Researcher: The target is a YhcH/YjgK/YiaL family protein from Spirochaetota, possibly one domain of it, and the binder is a 90-residue minibinder.

Target: MIATNVKRIGRYKGLSPLLDKAIDWILAGGWEALSEGKHEIDGTSLYAIVQRYDSKPIEKCRFETHRNYIDIQMIVSGTEIMEAAEAGSLAVSEPYKPDVEFYSSPAAGGCCSFVCSKGDALVFFPEDAHRPCVAKDGKPEPIHKIVLKVEAV

Starting design: NPLDELGFTLEHLYDFQMVPYRKGANREMYEDAEQQLAAVRAAIRATNASTSARDRQHLRDMEELLEEMLEEIEEIMRRQRRQGGGRHNQ

How does the binder sit?

Modeller: All structures and binding outcomes here are computed, not measured. The binder's first helix makes most of the contacts, from E11 to R22, lying across target strands that carry K38, Y47, I49 and K149 and against loops that carry E64 and P98 to F102. The binder's opening loop reaches target K56 and R62, while its third helix meets E36 and Y53.

Researcher: What does Y14W do in the first round?

Modeller: It is predicted to destabilize the complex severely. Binder Y14 rests against target K38 and I49. Tryptophan keeps both and adds G37, but binder Y21 loses target T44. The larger ring may shift the helix, which a new hydrogen bond from binder D15 to target Y47 apparently cannot offset.

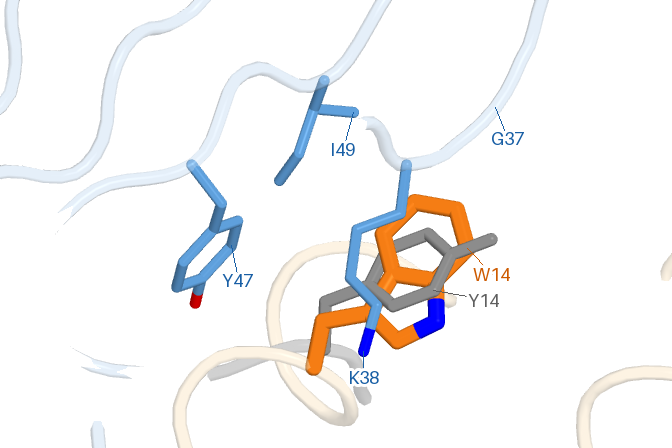
Y14W beside target G37, K38, Y47 and I49, with the old side chain gray, the new one orange and target residues blue. In every panel, a dashed line is a polar contact in that particular model; the text goes by what most predictions agree on, which may be fewer bonds.

Researcher: And E5D, in the binder's opening loop?

Modeller: Predicted stability is about the same. Neither acid holds a lasting contact with the target, so shortening the side chain probably matters little. The starting sequence remains the working design.

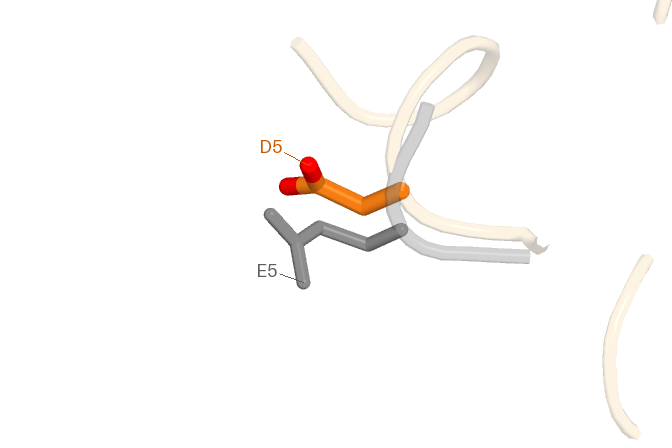
E5D, with no target residue near enough to draw.

Researcher: What about E11A, in the first helix?

Modeller: That mutant is less likely to bind, by the model. Binder E11 forms a hydrogen bond with target Q51 and a salt bridge with K149, although it lies near the acidic E64 and D71. Alanine only grazes I49 and Q51. The lost polar bonds seem to outweigh any relief from charge repulsion.

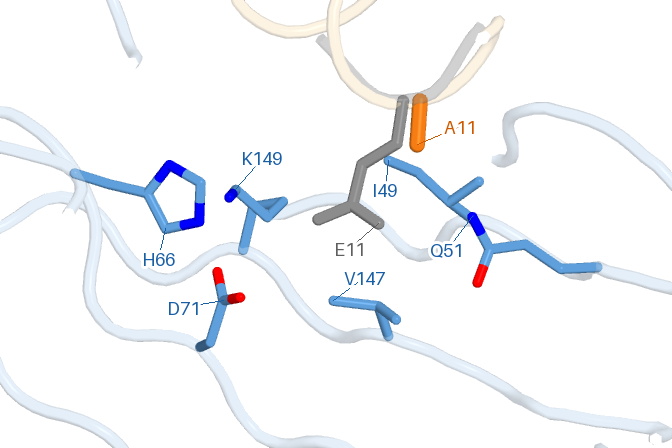
E11A among target I49, Q51, D71 and K149.

Researcher: How does H58K fare, on the third helix?

Modeller: It leaves predicted binding essentially unchanged. Histidine hydrogen-bonds to target E36, whereas lysine bonds to the backbone of R52. That looks like an even trade, and H58 stays.

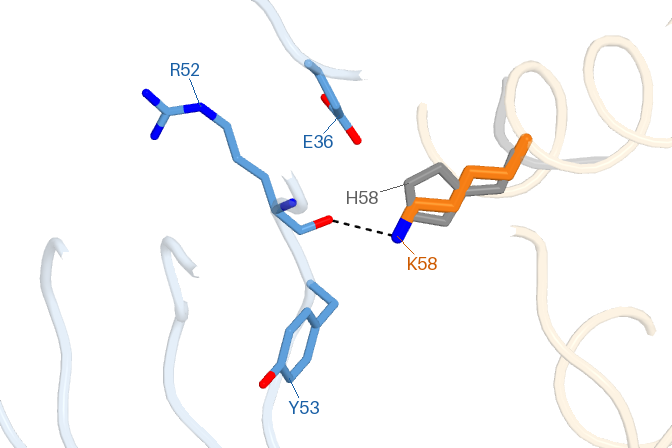
H58K near target E36, R52 and Y53.

Researcher: And R54K, on the same helix?

Modeller: The model finds it about as likely to bind as the working design. Arginine leans on target Y53 and lysine on R52. Binder H58 loses its bond to target E36, while binder D15 gains contacts with target Y47 and K149. These changes may cancel, or each may be minor.

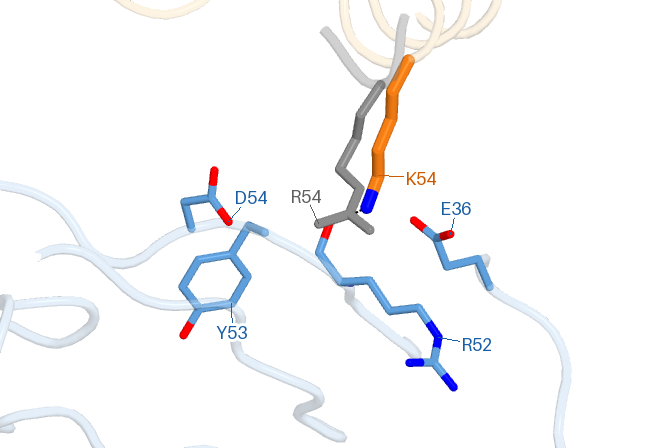
R54K with target E36, R52, Y53 and D54.

Researcher: What happens with D15P?

Modeller: The complex is predicted to be far less stable. Binder D15, in the first helix, hydrogen-bonds to target H66, touches D99 and forms a salt bridge with K149. Proline simply sits against Y69 and D99. Binder M18 also loses target Y69, and Y21 loses T44. Proline lacks both the charge and the backbone NH that a helix uses, so lost bonds and distortion could each contribute.

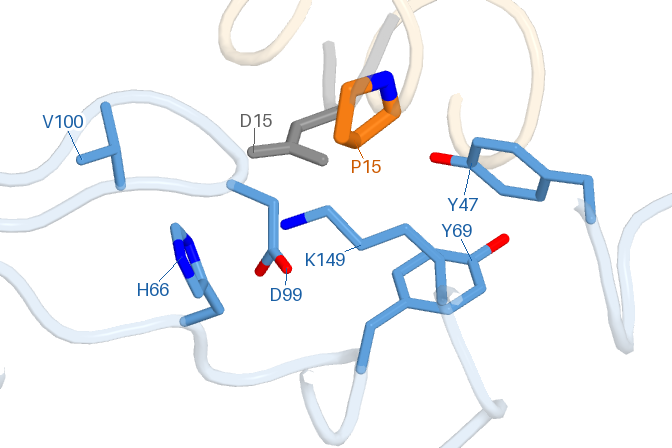
D15P among target H66, Y69, D99 and K149.

Researcher: Returning to binder position 11, what does E11F give?

Modeller: A design that is less likely to bind, by the model. The ring lies against target I49 and Q51, but cannot make glutamate's hydrogen bond or its salt bridge to K149. Taken with alanine, this suggests that nonpolar side chains, small or large, suit this charged site poorly.

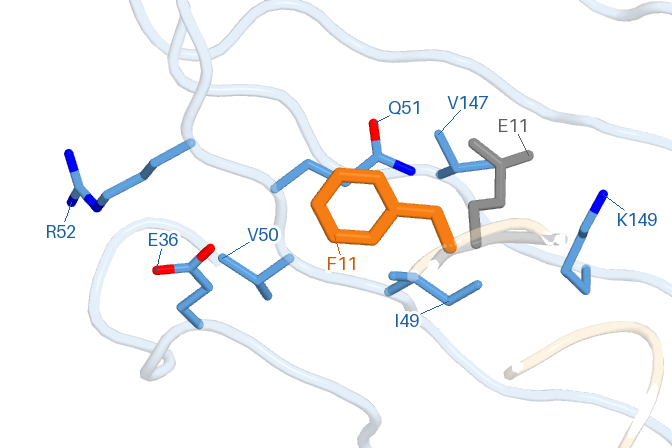
E11F beside target I49, Q51, V147 and K149.

Researcher: And its neighbour, with H12E?

Modeller: That mutation is predicted to destabilize the complex greatly. Binder H12 hydrogen-bonds to target E64 and nestles against V100 and F102. With glutamate, the model cannot place the binder reliably, so there are no new contacts to describe. Plausibly, the acid repels E64 and is a poor substitute for a ring beside those hydrophobic residues.

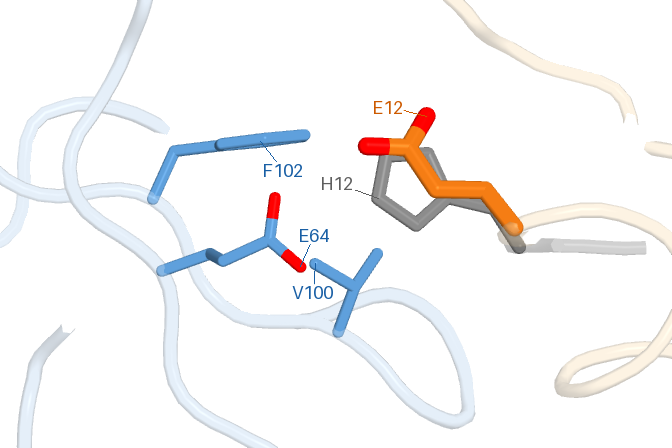
H12E with target E64, V100 and F102.

Researcher: What does M18Q do?

Modeller: It makes little difference to predicted stability. Binder M18, further along the first helix, touches target K38, T44, Y47 and Y69. Glutamine retains just the two tyrosines, and binder D4 loses its salt bridge to target K56. A side chain of similar length against those rings may be enough. The working design is still the starting one.

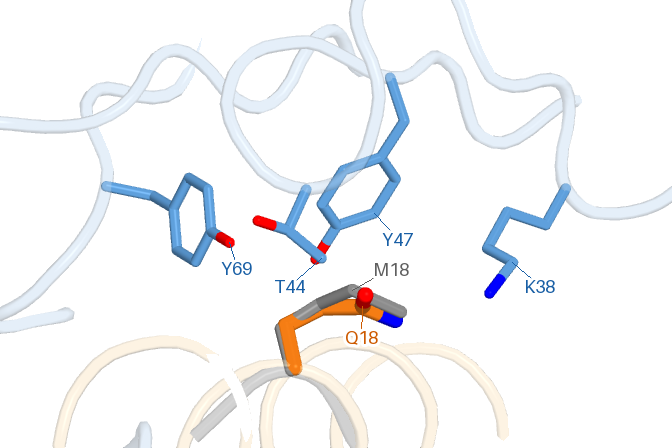
M18Q among target K38, T44, Y47 and Y69.

Researcher: How does the round with Y21K go?

Modeller: Y21K is predicted to stabilize the complex, and it joins the working design. Both side chains touch target T44, and lysine actually brings a positive charge near K38, so the local contacts do not explain the gain. Elsewhere, binder K23 gains a hydrogen bond to target N68, binder D15 gains contacts with target Y47 and K149, and the bridge from binder D4 is lost. The helix may settle better, though those D15 contacts also arise with R54K, to no benefit.

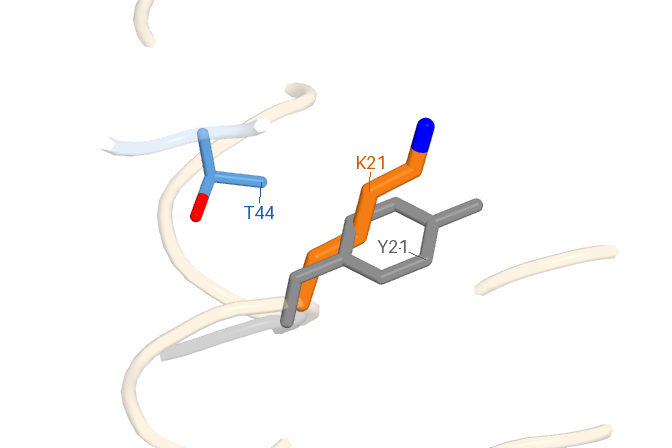
Y21K next to target T44.

Researcher: What does E5D do on this background?

Modeller: Predicted binding stays level. Neither residue engages the target steadily. Binder V19 loses its packing against target D99, as does binder K23 against target N68, apparently at little cost. E5 stays.

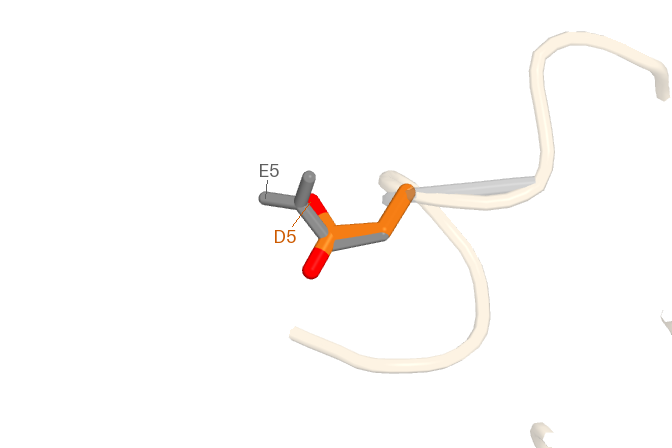
E5D in the design carrying K21, with no target residue close enough to show.

Researcher: And K21M?

Modeller: By the model, it is less likely to bind. Methionine still touches target T44 and removes the like charge near K38. The same V19 and K23 contacts disappear as with E5D, so they hardly account for the drop. Lysine outranks both tyrosine and methionine, which hints that this position favors a charged or more water-friendly side chain.

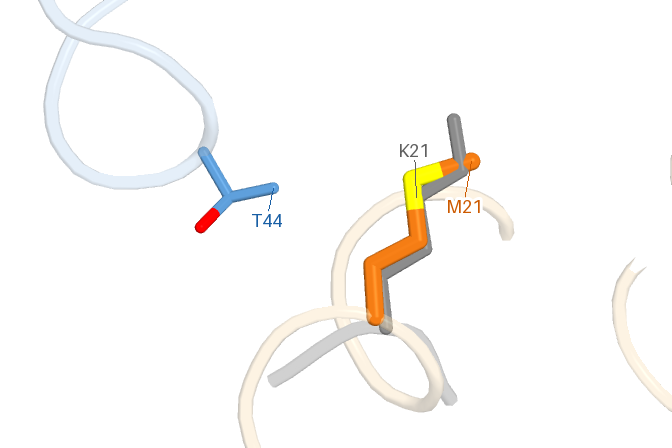
K21M next to target T44.

Researcher: What comes of P20A?

Modeller: It is predicted to stabilize the complex, and the working design now carries both Y21K and P20A. Neither proline nor alanine has a persistent target contact, so the explanation may lie within the binder. Position 20 is in the first helix, where alanine restores a backbone NH and could steady the turn that presents V19, K21 and R22.

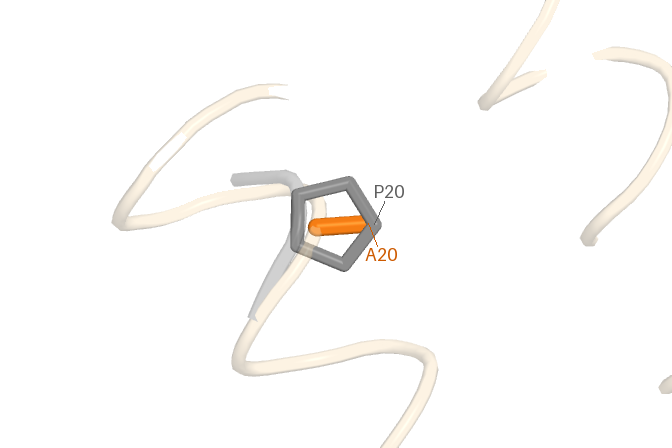
P20A, with no target residue within drawing range.

Researcher: And H88G, in the binder's tail?

Modeller: The design is neither more nor less likely to bind, by the model. This loop position has no regular partner on the target with either residue, and the mutation is not kept.

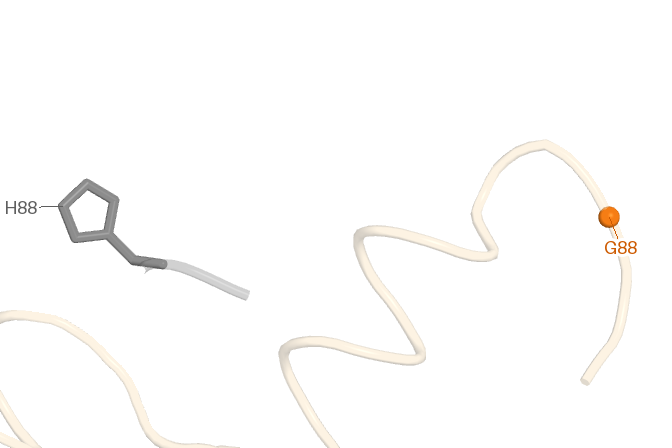
H88G, with the old binder laid onto the new pose and no target residue close enough to draw.

Researcher: What about R54M?

Modeller: Predicted stability barely moves. In the working design, binder R54 touches target Y53 and forms a salt bridge with D54. Methionine keeps only Y53, while binder H58 gains a hydrogen bond to the backbone of target R52. Since lysine is also tolerated in an earlier round, the position seems permissive. R54 stays.

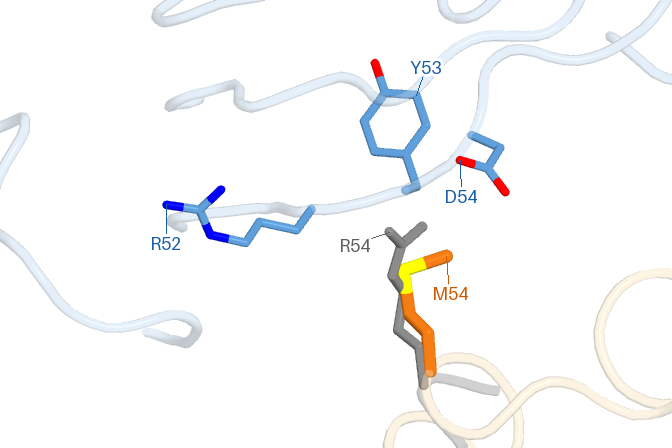
R54M near target R52, Y53 and D54.

Researcher: And D32L, on the second helix?

Modeller: The complex is predicted to be about equally stable. Binder D32 rests against target K97 and forms a salt bridge with it, and leucine keeps only the packing. Contact with lysine's hydrocarbon stem may compensate, or the bridge may be worth little. D32 is retained.

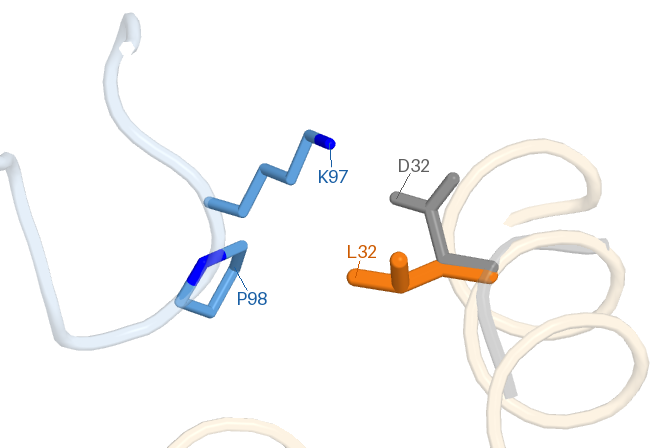
D32L beside target K97 and P98.

Researcher: What does reversing a charge with E11K do?

Modeller: It leaves the design about as likely to bind, by the model. Glutamate bridges to target K149 while lying near E64 and D71. Lysine bridges to E64 while lying near K149, and both pack against I49 and V147. This mixed site seems to offer a partner for either charge, which alanine and phenylalanine could not use on the starting background. E11 stays.

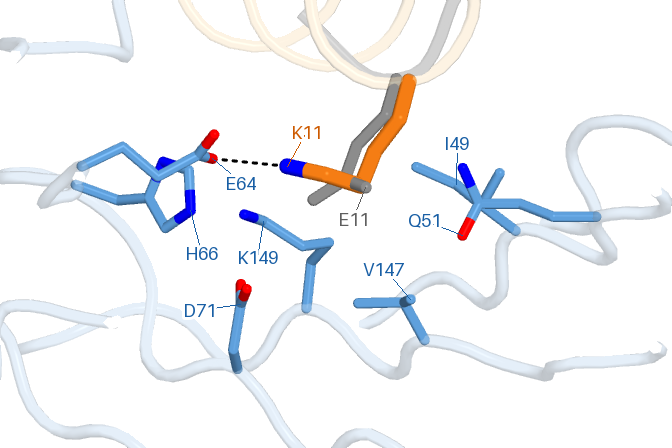
E11K among target I49, Q51, E64, V147 and K149.

Researcher: Which design comes out best overall?

Modeller: The one carrying Y21K and P20A, which is far more likely to bind than the start, by the model, and has a confidently predicted interface.

Final design: NPLDELGFTLEHLYDFQMVAKRKGANREMYEDAEQQLAAVRAAIRATNASTSARDRQHLRDMEELLEEMLEEIEEIMRRQRRQGGGRHNQ

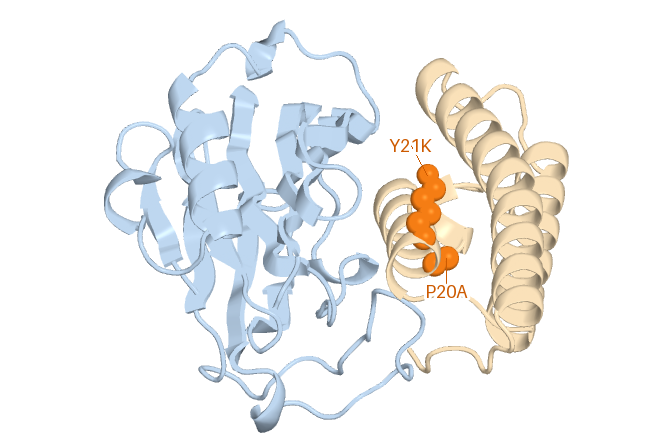
The final complex, with the target pale blue, the binder pale orange and the side chains that differ from the start as orange spheres.

Researcher: So what does this target want from a binder?

Modeller: The predictions favor a regular first helix, with binder positions 11, 12, 14 and 15 carrying the interface. They favor a long charged side chain at 11, paired with target K149 or E64, and histidine at 12, against target E64, V100 and F102. Tyrosine suits 14, over target K38 and I49, and aspartate suits 15, bridging to target K149, though each of 12, 14 and 15 is compared with just one alternative.

Further along the binder, methionine or glutamine serves at 18, with alanine preferred at 20 and lysine at 21. Positions 5, 32, 54, 58 and 88 tolerate the mutations tried. The predictions disfavor alanine or phenylalanine at 11, glutamate at 12, tryptophan at 14, tyrosine or methionine at 21, and proline within the helix at 15 or 20.